Mutations in a minibinder against a ricin B lectin domain-containing protein

Target sequence: MATGFCLDSNAAKAAYTHDCNGGNYQKWNVSSGGGVVLRNVATGFCLDSNAAKAAYTHSCNGGNYQKWTVLRRGGDVGFKNVATGFCLDSNAAKQLYTHDCNGGNYQWWR

Starting binder sequence: SRRREIEREAEEFMRAMPPREARRARRAWRDMKAAAAGGSSSGVSVSRRRGRYTVTVGNSPADLYLAVLLLEMLEAD

The site combines the edge of a target strand, W28 to S32, with a hydrophobic patch including V70, V77 and F79, flanked by R72 and R110. The 77-residue binder pairs its third strand with that edge, lays its third helix on the patch, and reaches target R72 and G75 with its first helix. All structures and binding outcomes here are computed predictions, with no measurements behind them.

Candidate 1 carries T54I, at a strand residue touching target N29, and V68R, at a third-helix residue touching target V36 and V70. With both, the binder likely ranks alongside the starting design, which remains the running best. The new residues keep the same partners, arginine perhaps using its aliphatic stem in place of valine.

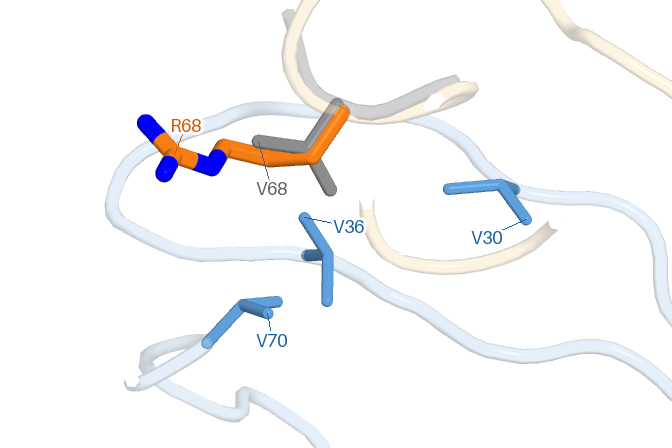
V68R beside target V30, V36 and V70, with the old side chain gray, the new one orange and target residues blue. Throughout, dashed lines are the polar contacts of just the one model drawn; the text goes by what most predictions agree on, which may be fewer bonds.

Candidate 2 combines E21D, S41V, Y53W and D63H. In the second helix, E21 rests against target R110; Y53 grazes target V30 and S31, and the other two lack steady contacts. Predicted binding is enhanced, and this becomes the running best. D21 forms a salt bridge with target R110, while binder A62 and M17 gain contact with target R110 and G75, respectively. The charge pair may help, although no mutation is isolated.

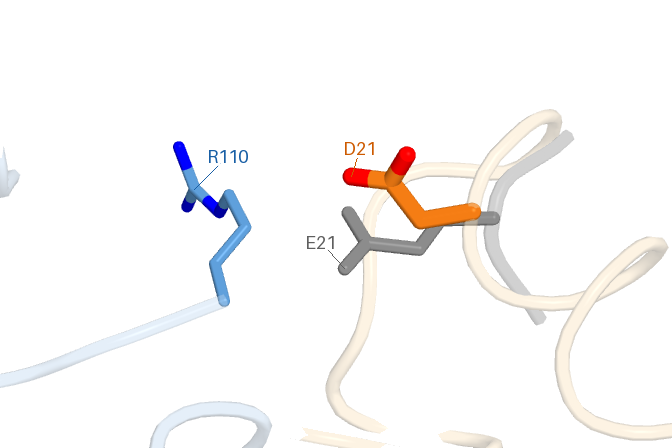
E21D beside target R110.

Candidate 3 carries F13R, A36G, V57L and N59M. First-helix F13 lies on target R72, G75 and V77, V57 and N59 lightly touch the region around target Q26 to W28, and A36 has no steady partner. If these are introduced, binding is expected to weaken greatly. The complex cannot be modelled reliably; putting arginine beside target R72 is one possible cause.

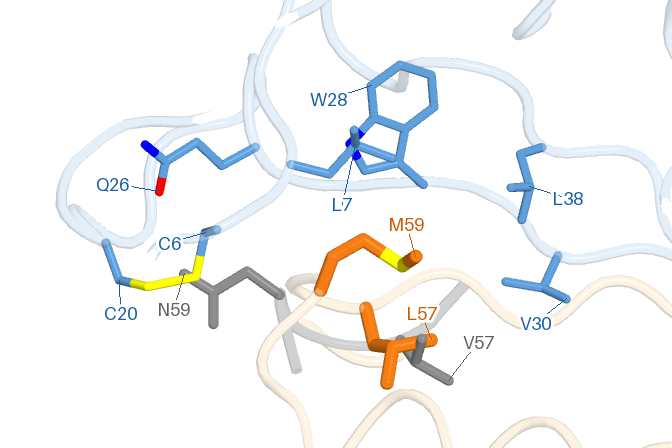
N59M and V57L near target C6, Q26, W28 and V30.

Candidate 4 pairs V57W, at the strand residue brushing target K27 and W28, with A62E, at the helix residue touching target R110. The variant loses predicted affinity. W57 lies against target W28 and V30 and makes a backbone hydrogen bond, but E62 hardly reaches R110 and binder D21 loses its salt bridge. The added packing may not compensate for that disturbance.

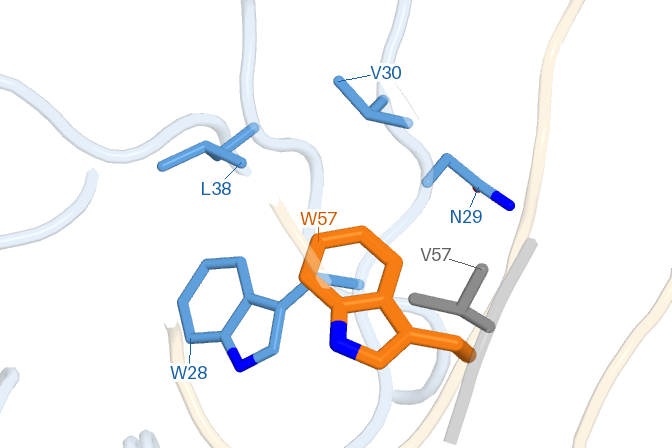
V57W beside target W28, N29, V30 and L38.

Candidate 5 is N59E alone, at a loop residue skimming target C6, C20, G22 and Q26. With it in place, the binder is predicted to bind far better, and it becomes the running best. E59 only grazes target C6, against which binder P61 now settles. These small contact changes do not explain so large a gain.

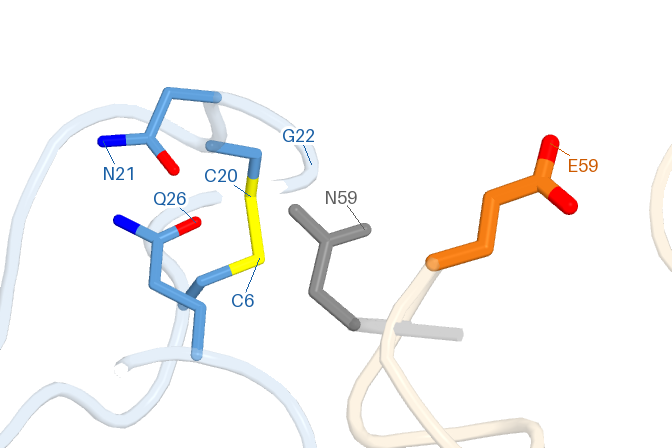
N59E near target C6, C20, G22 and Q26.

Candidate 6 carries F13T, A62V, Y65K and L71N. F13 and Y65 both cover target R72 and V77, A62 meets target R110, and L71 meets target V30 and S31. Together the mutations give a severely compromised predicted affinity. No dependable pose emerges, perhaps because three large, mostly nonpolar side chains become polar at once.

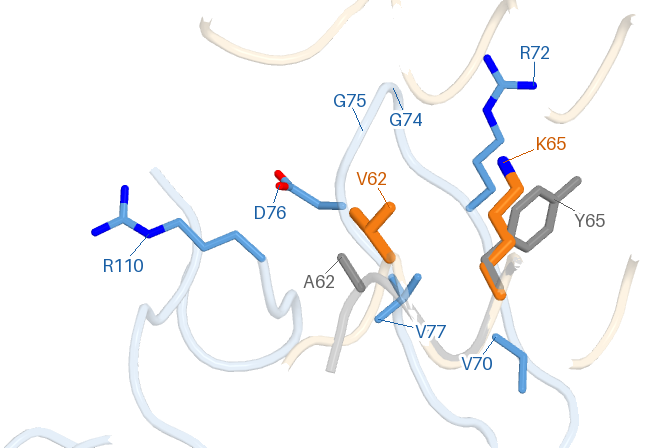
Y65K and A62V, overlaid on the earlier design's pose, near target V70, R72, V77 and R110.

Candidate 7 combines F13Y, V55L, S60A and A62E. Besides the F13 and A62 contacts just described, V55 pairs backbones with target V30, and loop residue S60 hydrogen-bonds to the backbone of target R110. The binder likely ranks far below the running best. Its placement is uncertain, so the cause is unresolved, though alanine necessarily lacks the hydrogen-bonding hydroxyl of S60.

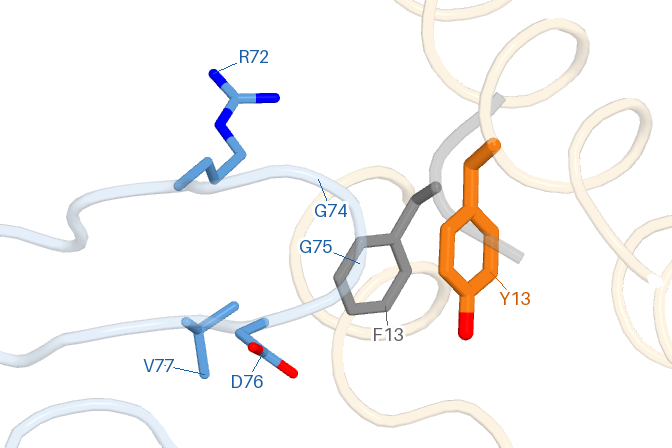
F13Y beside target R72, G75 and V77.

Candidate 8 carries G58L, in the loop skirting target C6, Q26 and K27, and Y65L, over target V70, R72 and V77. Computed binding is sharply reduced. L65 retains those partners and L58 makes little contact, while binder T54 loses its hydrogen bond to target N29. Either the aromatic ring or the backbone freedom of glycine may be missed.

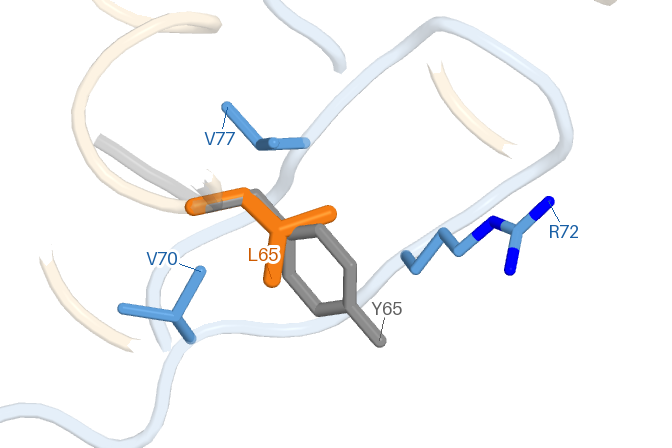
Y65L beside target V70, R72 and V77.

Candidate 9 carries E9I, M17I, T56V and V57Y. E9 forms a salt bridge with target R72, M17 touches target G75, and T56 and V57 hydrogen-bond to target N29 and W28, respectively. Binding is expected to weaken substantially. I17 keeps its contact, but I9 has no steady partner, and V56 and Y57 pack without their hydrogen bonds. Losing these polar links probably contributes.

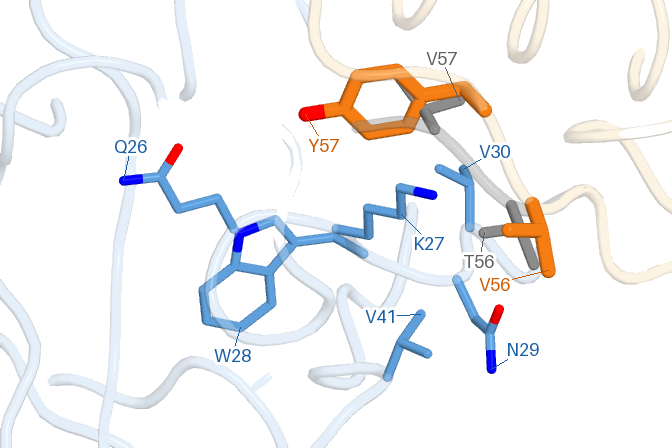
V57Y and T56V near target K27, W28, N29 and V30.

Candidate 10 is A67L, at a third-helix residue facing target V30. The variant loses much of its predicted affinity. L67 still touches V30, but binder E12, M17 and T54 lose interactions with target R72, G75 and N29, respectively. These scattered losses suggest that leucine is too bulky for the helix to seat as before.

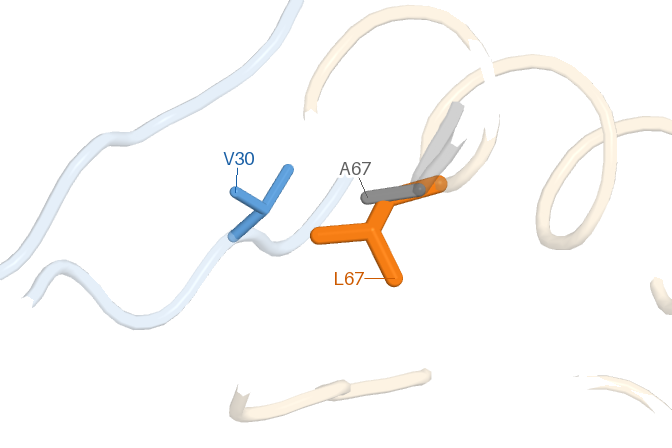
A67L beside target V30.

Candidate 11 pairs E12A, whose original residue hydrogen-bonds through its backbone to target R72, with L64F, over target L38 and F79. The binder is expected to bind about as well as before, and the running best stands. A12 keeps the backbone bond, and F64 additionally reaches target L7, W28 and V30. Binder T54 loses contact with target N29, possibly offsetting the extra packing.

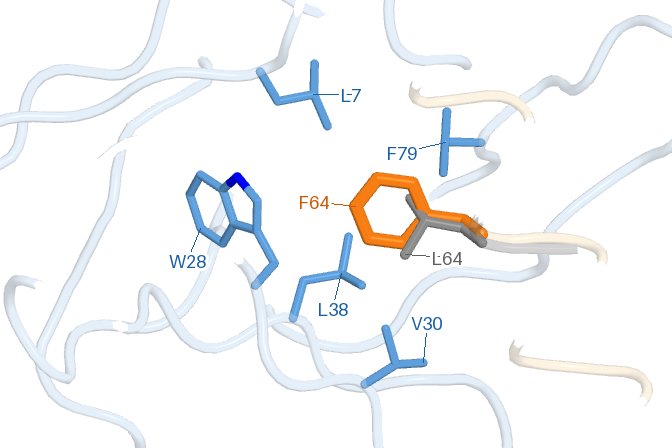
L64F among target L7, W28, V30, L38 and F79.

Candidate 12 changes both ends of the third helix: P61F, against target C6 and W109, and L71N, against target V30 and S31. Predicted affinity is compromised. F61 spreads onto target F5, L7, F79 and R110, and N71 hydrogen-bonds to target V30 and S32, yet binder T54 again leaves target N29. The new contacts may come at the expense of the strand's fit.

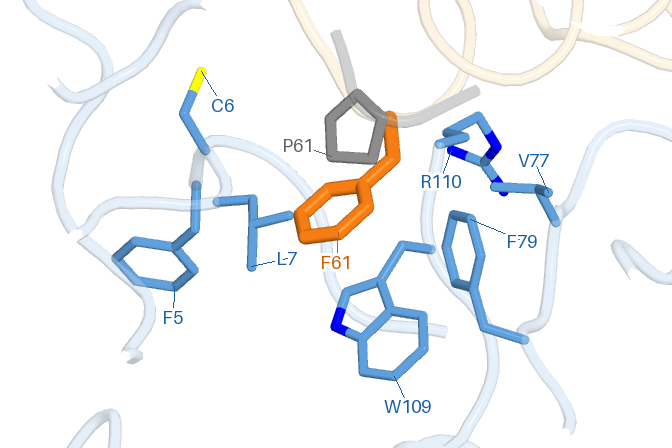
P61F among target F5, C6, F79, W109 and R110.

Candidate 13 carries D21E, at a residue now only grazing target R110, and V57I, at the backbone pairing with target W28. The binder likely ranks below the running best. Both contacts persist unchanged, leaving the decline unexplained.

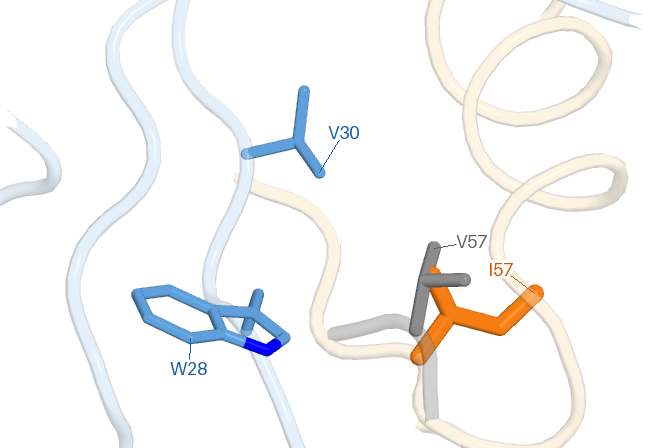
V57I beside target W28 and V30.

Candidate 14 pairs T54V, at the hydrogen bond to target N29, with L71W, over target V30 and S31. Modelled binding is greatly reduced, and no trustworthy pose is found. Since binder T54 could earlier be replaced by isoleucine, alongside V68R, without apparent cost, crowding by tryptophan is the likelier suspect, though it is not isolated.

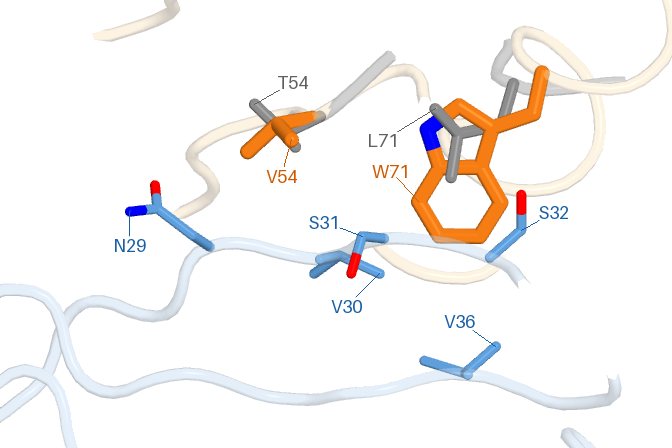
L71W and T54V near target N29, V30, S31 and S32.

Candidate 15 is Y65R alone, over target V70, R72 and V77. Binding is expected to weaken markedly. R65 keeps V77 but loses V70 and brings positive charge close to target R72. Repulsion probably adds to the loss of the ring, which all three replacements tried here lack.

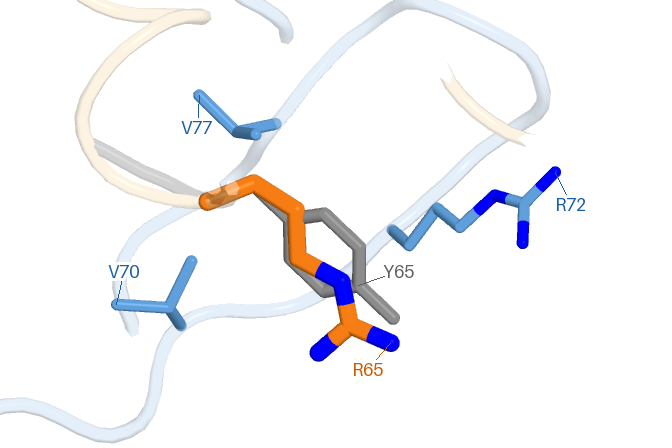
Y65R beside target V70, R72 and V77.

Candidate 16 combines F13I, over target R72, G75 and V77, with V55I and V57R in the paired strand and A67S opposite target V30. The variant suffers a large loss of predicted affinity. Its pose is unreliable, and with all three contacting elements altered, no single cause can be assigned.

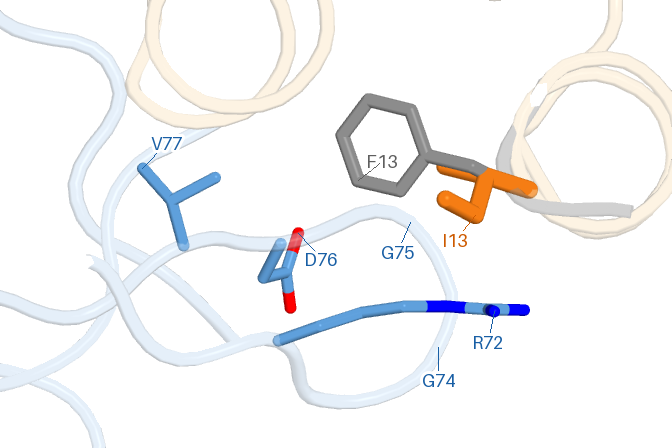
F13I, overlaid on the earlier design's pose, near target R72, G75 and V77.

Candidate 17 carries R20E in the second helix and S42G in a loop, neither position steadily touching the target. The binder is predicted to bind more strongly and becomes the running best. Both positions stay out of contact, while binder E12 gains a salt bridge with target R72. A more negative binder may suit the site's arginines, but this is an inference.

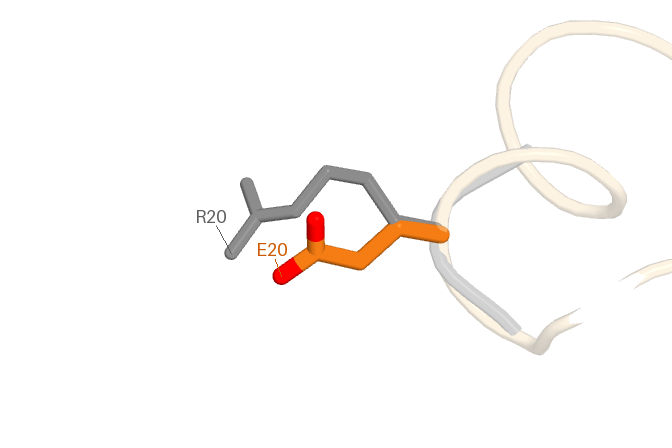
R20E, with no target residue close enough to be drawn.

Candidate 18 pairs E12V, at that salt bridge, with F13S, over target R72, G75, D76 and V77. Predicted affinity is badly compromised. The pose shifts: V12 has no steady contact, S13 just brushes target G75, and binder A16 and M17 leave target G74 and G75. The first helix appears to lose its anchorage.

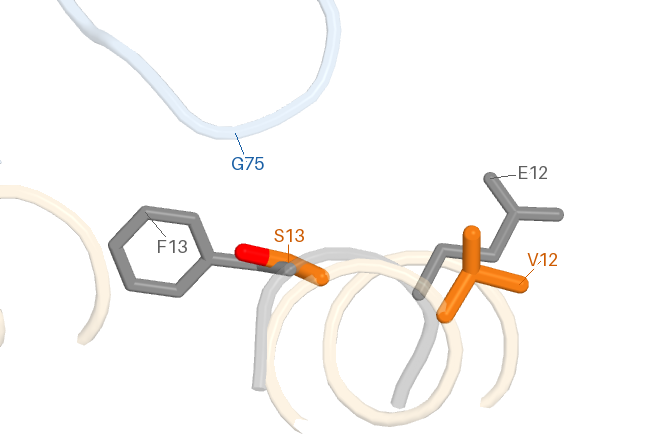
F13S and E12V near target G75, with the old binder overlaid on the new pose.

Candidate 19 carries P18L in a loop and L70M in the third helix, both without steady target contacts. The binder likely ranks above the running best and replaces it. Neither new residue engages the target; binder R24 approaches the like-charged target R110, and binder A62 loses a backbone hydrogen bond to it. The contacts do not account for the improvement.

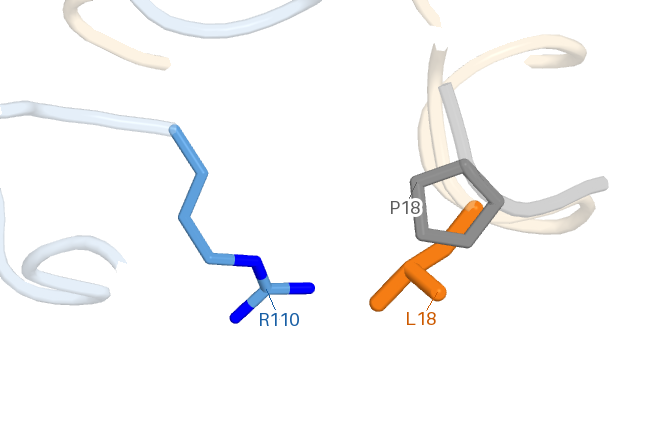
P18L near target R110.

The best design overall is candidate 19, carrying P18L, R20E, E21D, S41V, S42G, Y53W, N59E, D63H and L70M. It is predicted to bind far better than the starting design, with a confidently modelled interface.

Final binder sequence: SRRREIEREAEEFMRAMLPEDARRARRAWRDMKAAAAGGSVGGVSVSRRRGRWTVTVGESPAHLYLAVLMLEMLEAD

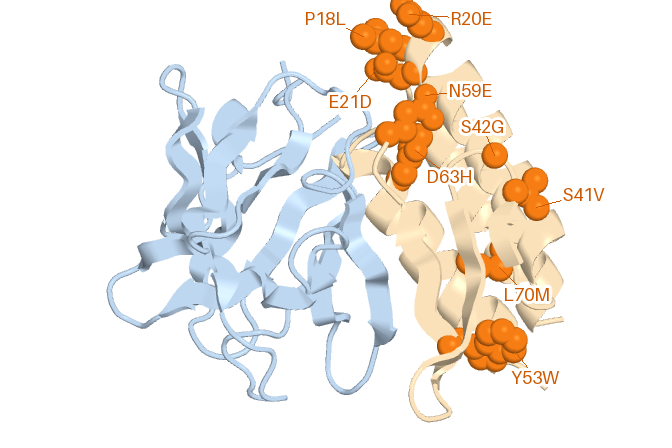
The whole final complex, with the target pale blue, the binder pale orange and side chains that differ from the start as orange spheres.

For this target, the predictions favor a binder strand whose V55 and V57 pair with the backbone of target V30 and W28, with threonines at 54 and 56 hydrogen-bonding to target N29. They favor aromatic binder residues F13 and Y65 over target R72 and V77, a small A67 opposite target V30, and nonpolar packing from binder P61, L64 and L71. Acidic binder residues E9 and E12 complement target R72, and D21 complements target R110. Glutamate at binder position 59 gives the clearest predicted gain, for reasons the contacts leave open. Positions 64 and 68 appear more tolerant.

The predictions argue against positive charge at binder position 65 and bulk at 67. Every candidate replacing F13 or V57 also fares worse, though always with other mutations present. More contacts alone do not ensure better predicted binding, and the gains here come from the interface's rim or beyond it, with the central packing residues preserved.